The target is the RNA-binding protein Hfq from Clostridioides difficile.

Target sequence: MKNTVLNLQDLFLNNARKERIPVTIYLVNGVQVKGLVKGFDSYIILIEGDNRQQNMIYKHAVSTIQPGKYINLTNQNQNNNNNNNR

Starting nanobody, numbered sequentially along the chain: EVQLVESGGGLVQPGRSLTLSCAASGFTISGIVMGWYRQAPGKQRELVAAIFREFKVYADSVKGRFTISRDNAKNSIYLQMNSLRPEDTALYYCAKYRNPPHINLGTSDVDYWGQGTQVTVSS

Predicted starting complex, target first:
Amino acid sequence: MKNTVLNLQDLFLNNARKERIPVTIYLVNGVQVKGLVKGFDSYIILIEGDNRQQNMIYKHAVSTIQPGKYINLTNQNQNNNNNNNR
Amino acid sequence: EVQLVESGGGLVQPGRSLTLSCAASGFTISGIVMGWYRQAPGKQRELVAAIFREFKVYADSVKGRFTISRDNAKNSIYLQMNSLRPEDTALYYCAKYRNPPHINLGTSDVDYWGQGTQVTVSS
Repeated sequence: MKNTVLNLQDLFLNNARKERIPVTIYLVNGVQVKGLVKGFDSYIILIEGDNRQQNMIYKHAVSTIQPGKYINLTNQNQNNNNNNNR
Repeated sequence: EVQLVESGGGLVQPGRSLTLSCAASGFTISGIVMGWYRQAPGKQRELVAAIFREFKVYADSVKGRFTISRDNAKNSIYLQMNSLRPEDTALYYCAKYRNPPHINLGTSDVDYWGQGTQVTVSS
């Protein structure tokens, strides 16, 4: 059954990706990964940091995602399914 | 013991296709990030493609031409290389990453490398 309930983390990630807003991802083991969201799915967030180094981050290991500037989700299109994972 | 065995390399003309295979043993690929890298003479080893489950990453230079895939039943990954160009000439390596909470897609988080298979694209 496809889940149609709004996922605020995915809405946040998609907005950060589309707007090219840098994020800092804090992992449960204390590691921080900083960069631009390049893509994500149910298991993985892809982050591009300095010098175009890419990191695959397992979603289950994420503690907090902090944007570099405010992301307003109040007026977002909640039906946006475009993960752009071609 | 972990082993990665690449095959499928060869000499081909520009515009042709090759399929590379990497058979893994000593671990199960289904829960692991796997990748293909390449190294041309005098250059550093560079990422070509990586895969975890259905999530795929490609270098910009190969996007649209190369496809990474996996077959969990055969414990193998593949690289379909279409529209080959002379600049694709390189030794191609299969890579298994460590399984930490996150993975840097450079070479530093690669746990095991295969021996490599040569692809030469020449007119």

Every structure and change in binding described here is predicted rather than measured.

Binder N99, in CDR3, hydrogen-bonds to target Y58. Does N to P at position 99 make this a weaker predicted binder?

Result: No, predicted binding is about unchanged, and the starting design remains the current lead. Proline makes no lasting contact, but binder P101 now rests against target Y58, perhaps compensating.

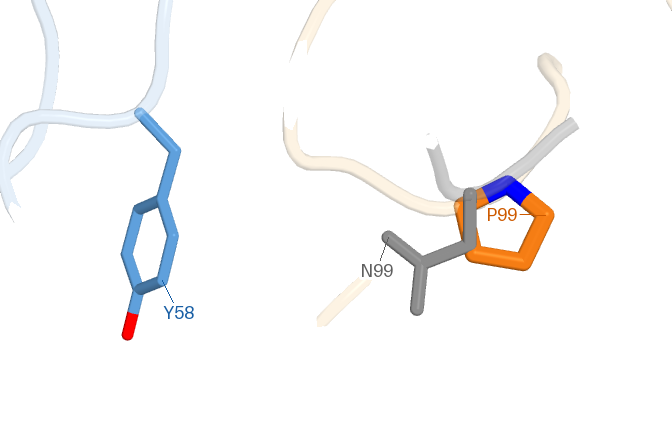
N to P at position 99 beside target Y58, with the old side chain gray, the new one orange and target residues blue. Dashes in these pictures mark polar contacts in a single prediction; the text follows the consensus of the predictions, so the two can differ.

Binder N104 only grazes target Q53, Q54 and N55. If the binder carried N to L at position 104, would its predicted binding get stronger?

Result: No, it is expected to weaken sharply instead. No reliable bound arrangement emerges; leucine may suit these polar neighbours poorly.

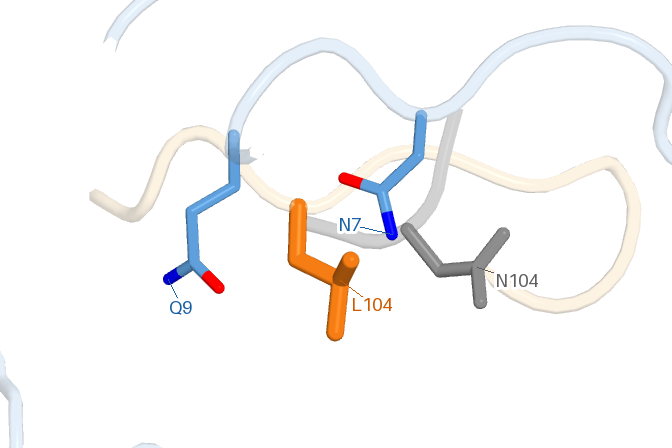
N to L at position 104, with the old binder overlaid on the new pose and target N7 and Q9 drawn.

Returning to the binder asparagine that bonds to target Y58, might you tell me if N to I at position 99 weakens predicted binding?

Result: Yes, it makes a far weaker predicted binder, with no dependable pose. Proline gave up the same bond harmlessly, so isoleucine's branched shape may be the problem.

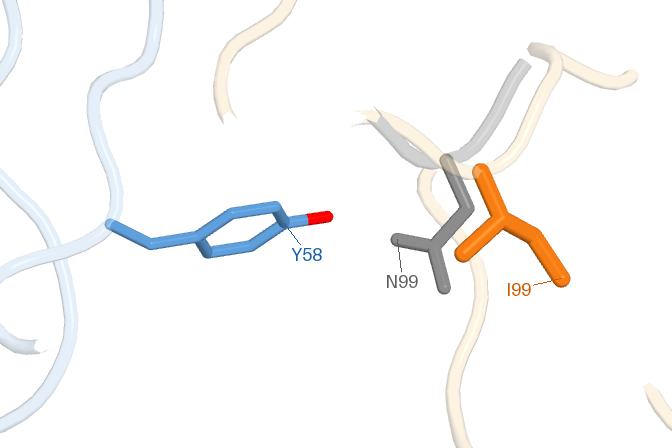
N to I at position 99 beside target Y58.

In CDR2, binder F52 lies against target Y43, I44 and Y58, and binder V57 against target L46 and M56. Would F to M at position 52 with V to L at position 57 strengthen the modelled grip?

Result: No, the modelled grip weakens. Methionine loses target Y43 and leucine loses target M56, suggesting poorer coverage of this hydrophobic surface.

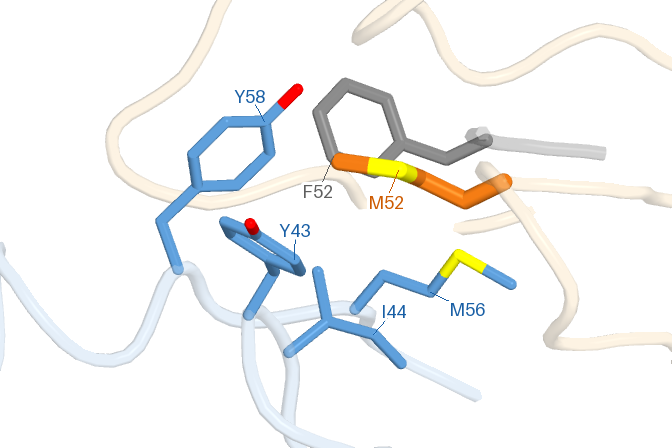
F to M at position 52 among target Y43, I44, M56 and Y58.

Binder R53 leans on and hydrogen-bonds to target Y43, while binder P100 brushes target Y58. Could you let me know whether R to Y at position 53 with P to L at position 100 is likely to hurt the interaction?

Result: Yes, the pair is predicted to hurt it badly. Without a trustworthy pose, contacts cannot explain why.

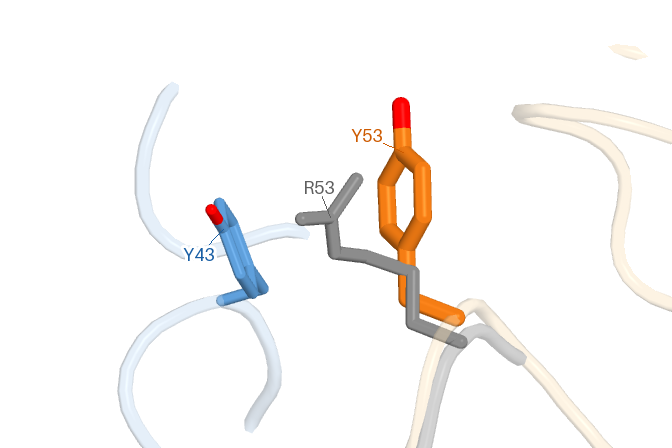
R to Y at position 53 beside target Y43.

Binder F55 covers target G39, F40, D41, I44, L46 and M56, while binder N104 skims target Q53 to N55. Does F to I at position 55 with N to T at position 104 weaken predicted binding?

Result: Yes, it is predicted to be much weaker. Threonine hydrogen-bonds to target N55, but isoleucine misses target G39, L46 and M56. Losing the broad ring is a plausible cause, though not isolated here.

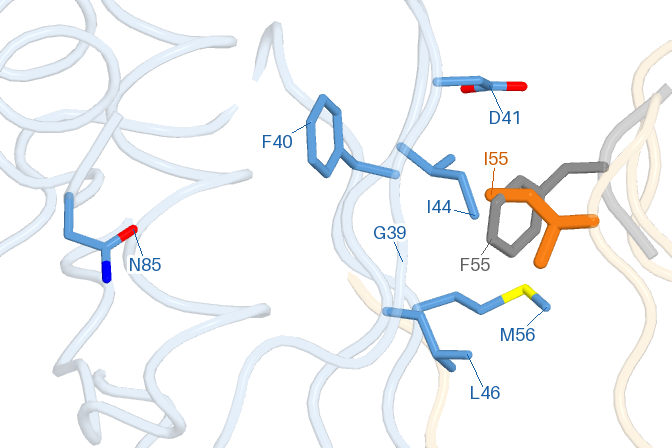
F to I at position 55 with target G39, F40, D41, I44, L46 and M56.

Binder V33, in CDR1, touches target M56; binder I103 pairs backbones with that methionine and touches target Y58. Would V to I at position 33 with I to V at position 103 strengthen the modelled grip?

Result: Yes, modelled binding strengthens slightly, and this becomes the current lead. Binder V103 keeps the backbone bond, while binder I33 takes over the contact with target Y58 and binder N104 gains a backbone hydrogen bond to target N55. The redistributed bulk may fit a little better.

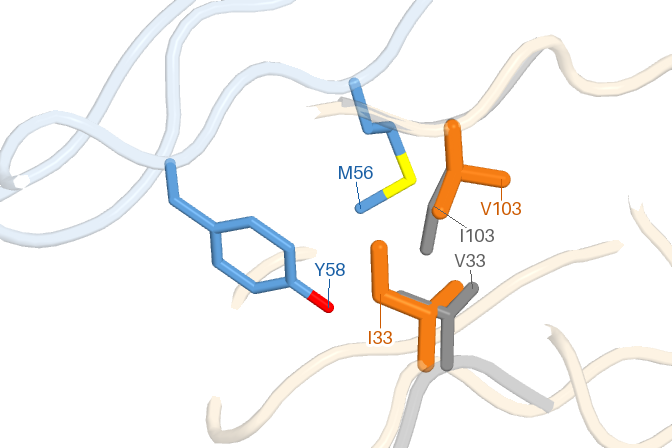
V to I at position 33 and I to V at position 103 beside target M56 and Y58.

Binder N104 now bonds to target N55, and binder L105 pairs backbones with target Q54 while touching it and target M56. Are N to S at position 104 and L to S at position 105 likely to hurt the interaction?

Result: Yes, the predicted harm is large. No convincing complex forms, possibly because serine cannot replace leucine's hydrophobic packing, though either mutation could contribute.

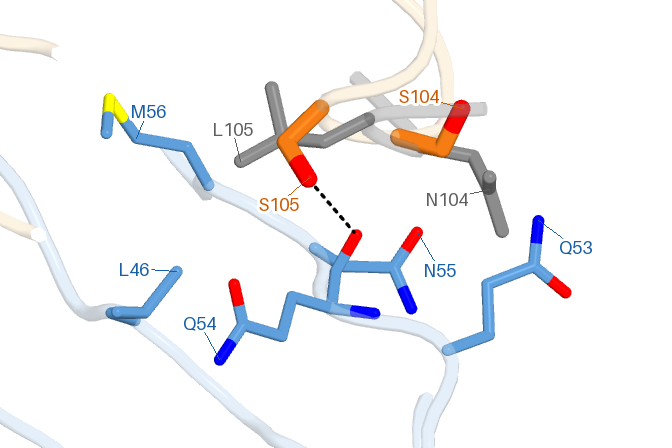
N to S at position 104 and L to S at position 105 near target L46 and Q53 to M56.

Binder F52 meets target Y43, I44 and Y58, and binder N104 bonds to target N55. Does F to W at position 52 with N to H at position 104 make a weaker predicted binder?

Result: Yes, far weaker by prediction. The binder's placement becomes uncertain; either larger side chain might crowd the interface.

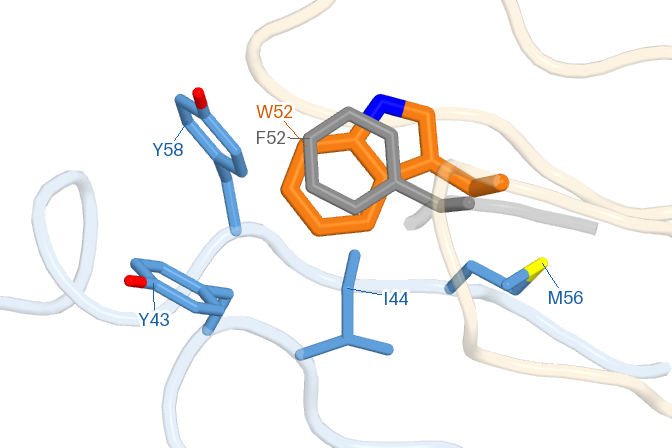
F to W at position 52 among target Y43, I44, M56 and Y58.

Binder N99 now scarcely reaches target Y58, and binder V103 pairs backbones with target M56. If the binder carried N to P at position 99 and V to I at position 103, would predicted binding get stronger?

Result: No, it is expected to weaken instead. The backbone bond survives, proline holds no steady contact, and binder F52 loses target Y43. Isoleucines at both 33 and 103 may fit poorly, but proline could share the blame.

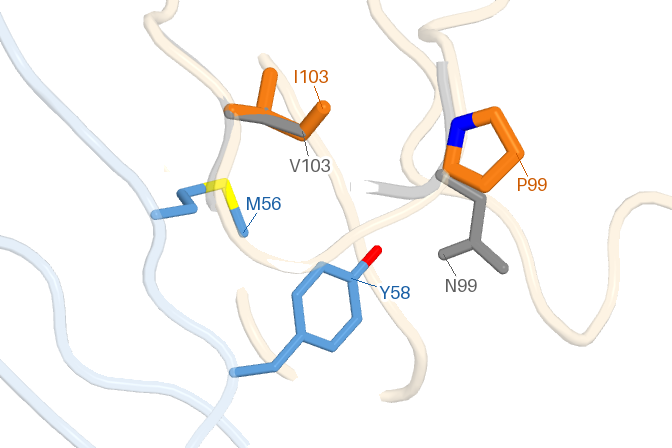
N to P at position 99 and V to I at position 103 beside target M56 and Y58.

Binder I33 sits against target M56 and Y58, and binder N104 bonds to target N55. I was wondering, does I to W at position 33 with N to S at position 104 weaken predicted binding?

Result: Yes, predicted binding falls steeply. No credible pose remains; tryptophan may be too bulky, or the asparagine may be missed.

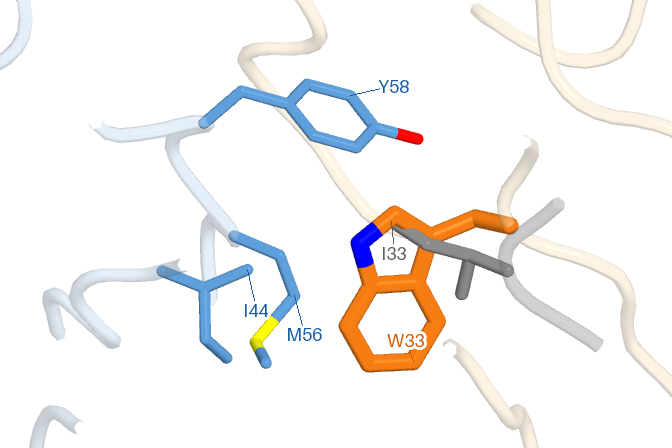
I to W at position 33 near target I44, M56 and Y58.

Binder H102 contacts the target's L27, V33, N55 and I57. Would H to V at position 102 strengthen the modelled grip?

Result: No, modelled binding stays roughly where it was, and the current lead stands. Valine keeps target L27 and I57, so hydrophobic contact may be enough here.

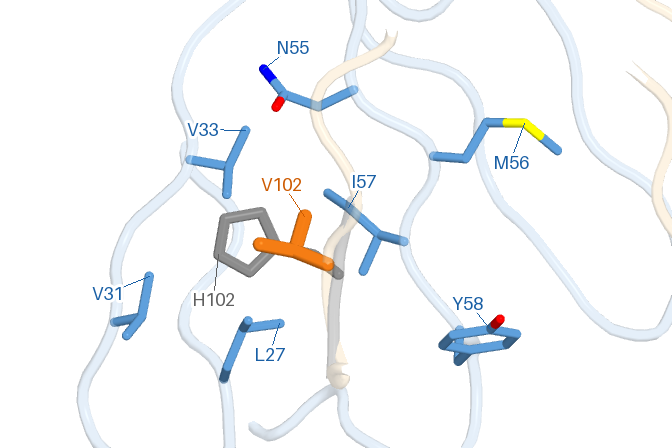
H to V at position 102 among target L27, V31, V33 and N55 to Y58.

Binder F52 rests on target Y43, I44 and Y58, the last of which binder P100 grazes. Could you tell me whether F to H at position 52 with P to L at position 100 is likely to hurt?

Result: No, the pair is actually predicted to help, and it joins the current lead. Histidine keeps the same partners, leucine remains peripheral, and binder R53 and N104 lose their hydrogen bonds. These contacts do not explain the gain.

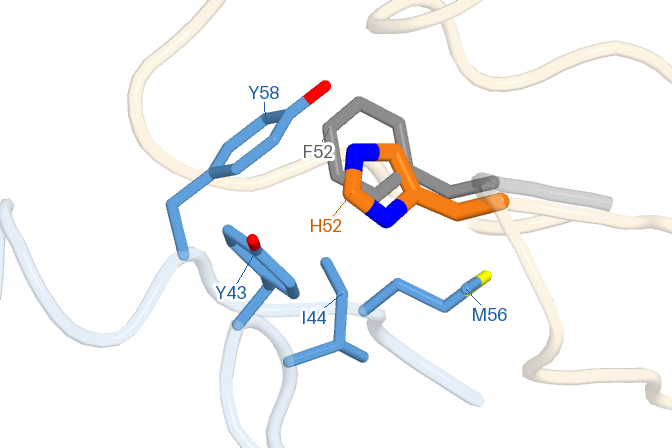
F to H at position 52 among target Y43, I44, M56 and Y58.

Binder F55 spans target G39 to D41, I44, L46 and M56; binder H102 meets target L27, V33, N55 and I57. Does F to W at position 55 with H to Y at position 102 weaken predicted binding?

Result: Yes, it is predicted to be far weaker. The complex cannot be placed reliably, perhaps because one or both rings are too large.

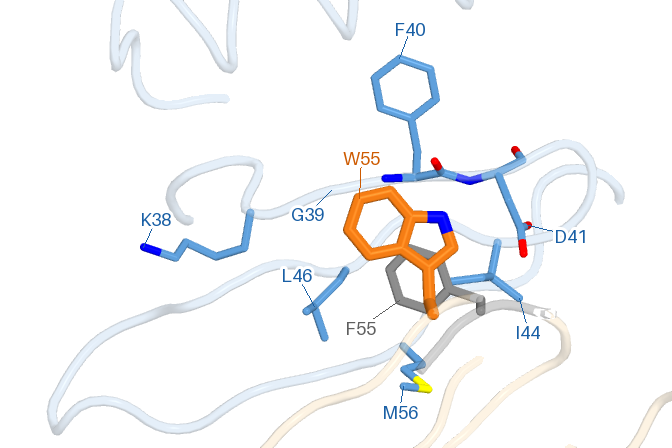
F to W at position 55 with target K38 to D41, I44, L46 and M56.

Binder I33 touches target M56 and Y58, and binder L105 touches target Q54 and M56. If the binder carried I to Q at position 33 and L to I at position 105, would predicted binding get stronger?

Result: No, it is expected to weaken greatly. Both positions keep their partners, so contacts explain little. A polar amide on a hydrophobic patch, or branching beside the paired backbone, could be costly.

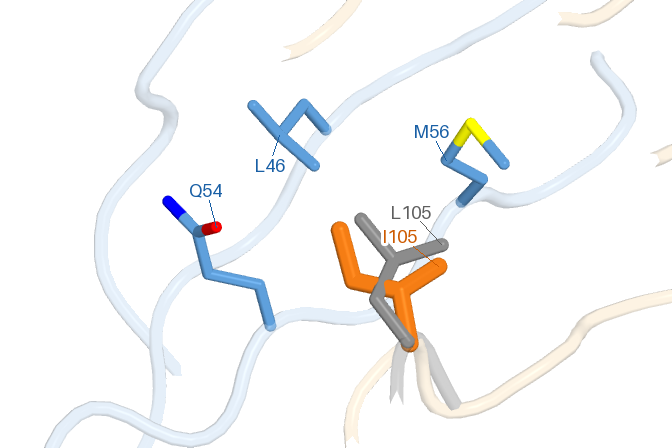
L to I at position 105 near target L46, Q54 and M56.

Binder H102 still meets target L27, V33, N55 and I57. Might you tell me if H to V at position 102 weakens predicted binding now that the binder has H52 and L100?

Result: Not weaker; it is predicted to be stronger, in fact, and becomes the current lead. Valine keeps all those partners, binder V57 regains target M56, and binder N104 hydrogen-bonds to target N55. This mutation was neutral in an earlier round, so its value appears to depend on the surrounding sequence.

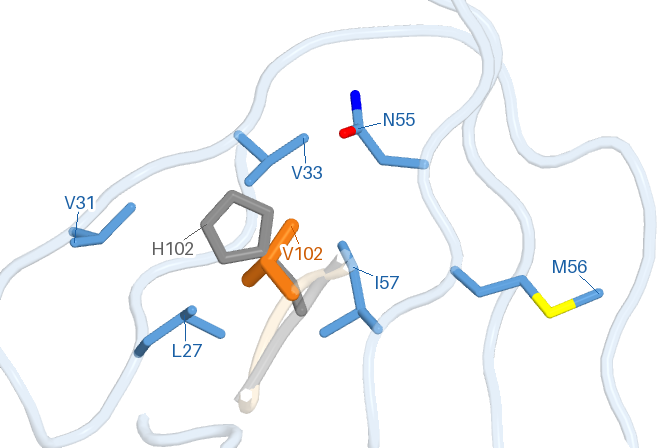
H to V at position 102 among target L27, V31, V33 and N55 to I57.

Binder I33 contacts target M56 and Y58, and binder V103 pairs backbones with target M56. Would I to M at position 33 with V to W at position 103 strengthen the modelled grip?

Result: No, the modelled grip weakens severely. Tryptophan reaches target M56 and Y58, but binder M33, H52 and V102 lose target Y58, Y43 and V33 respectively. The large ring may displace its neighbours.

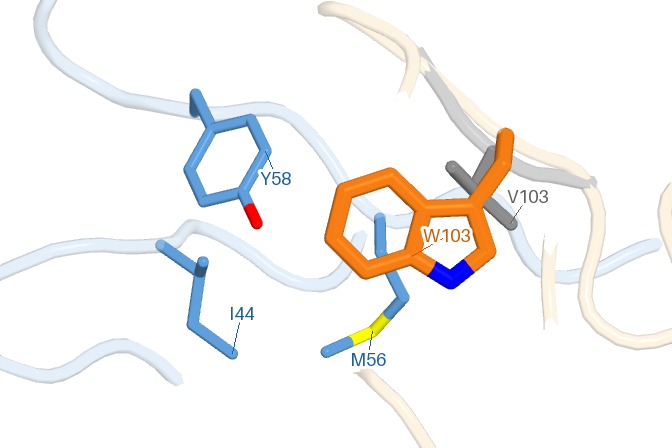
V to W at position 103 near target I44, M56 and Y58.

The best design overall carries I33, H52, L100, V102 and V103, and is predicted to bind far better than the start: EVQLVESGGGLVQPGRSLTLSCAASGFTISGIIMGWYRQAPGKQRELVAAIHREFKVYADSVKGRFTISRDNAKNSIYLQMNSLRPEDTALYYCAKYRNLPVVNLGTSDVDYWGQGTQVTVSS

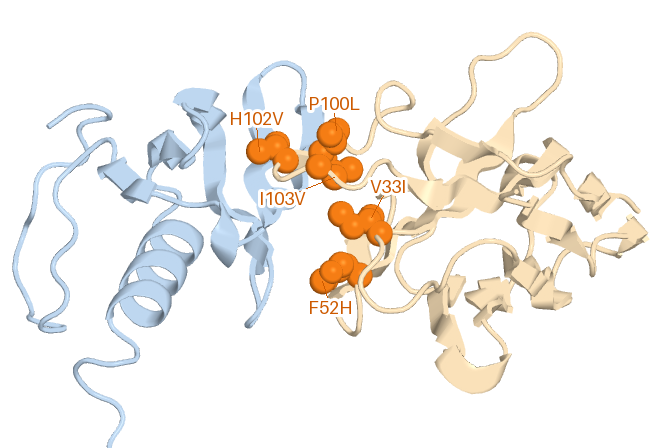
The final complex, with the target pale blue, the binder pale orange and side chains that differ from the start as orange spheres.

What does this target want from a binder? The predictions favor a CDR3 that runs along a target strand, with binder P101, V103 and L105 making backbone hydrogen bonds to target Y58, M56 and Q54. They favor compact valines at binder positions 102 and 103, leucine at 105, and asparagine at 104, bonding to target Q53 and N55.

On the adjoining surface, they favor binder I33 against target M56 and Y58, a modest ring such as binder H52 against target Y43, I44 and Y58, and binder F55 and V57 over target L46 and M56. They disfavor isoleucine at binder position 99 and leucine at 104. Every variant that replaced binder N104, F55 or L105, or introduced tryptophan, has much weaker predicted binding, although most carried a second mutation that may share responsibility.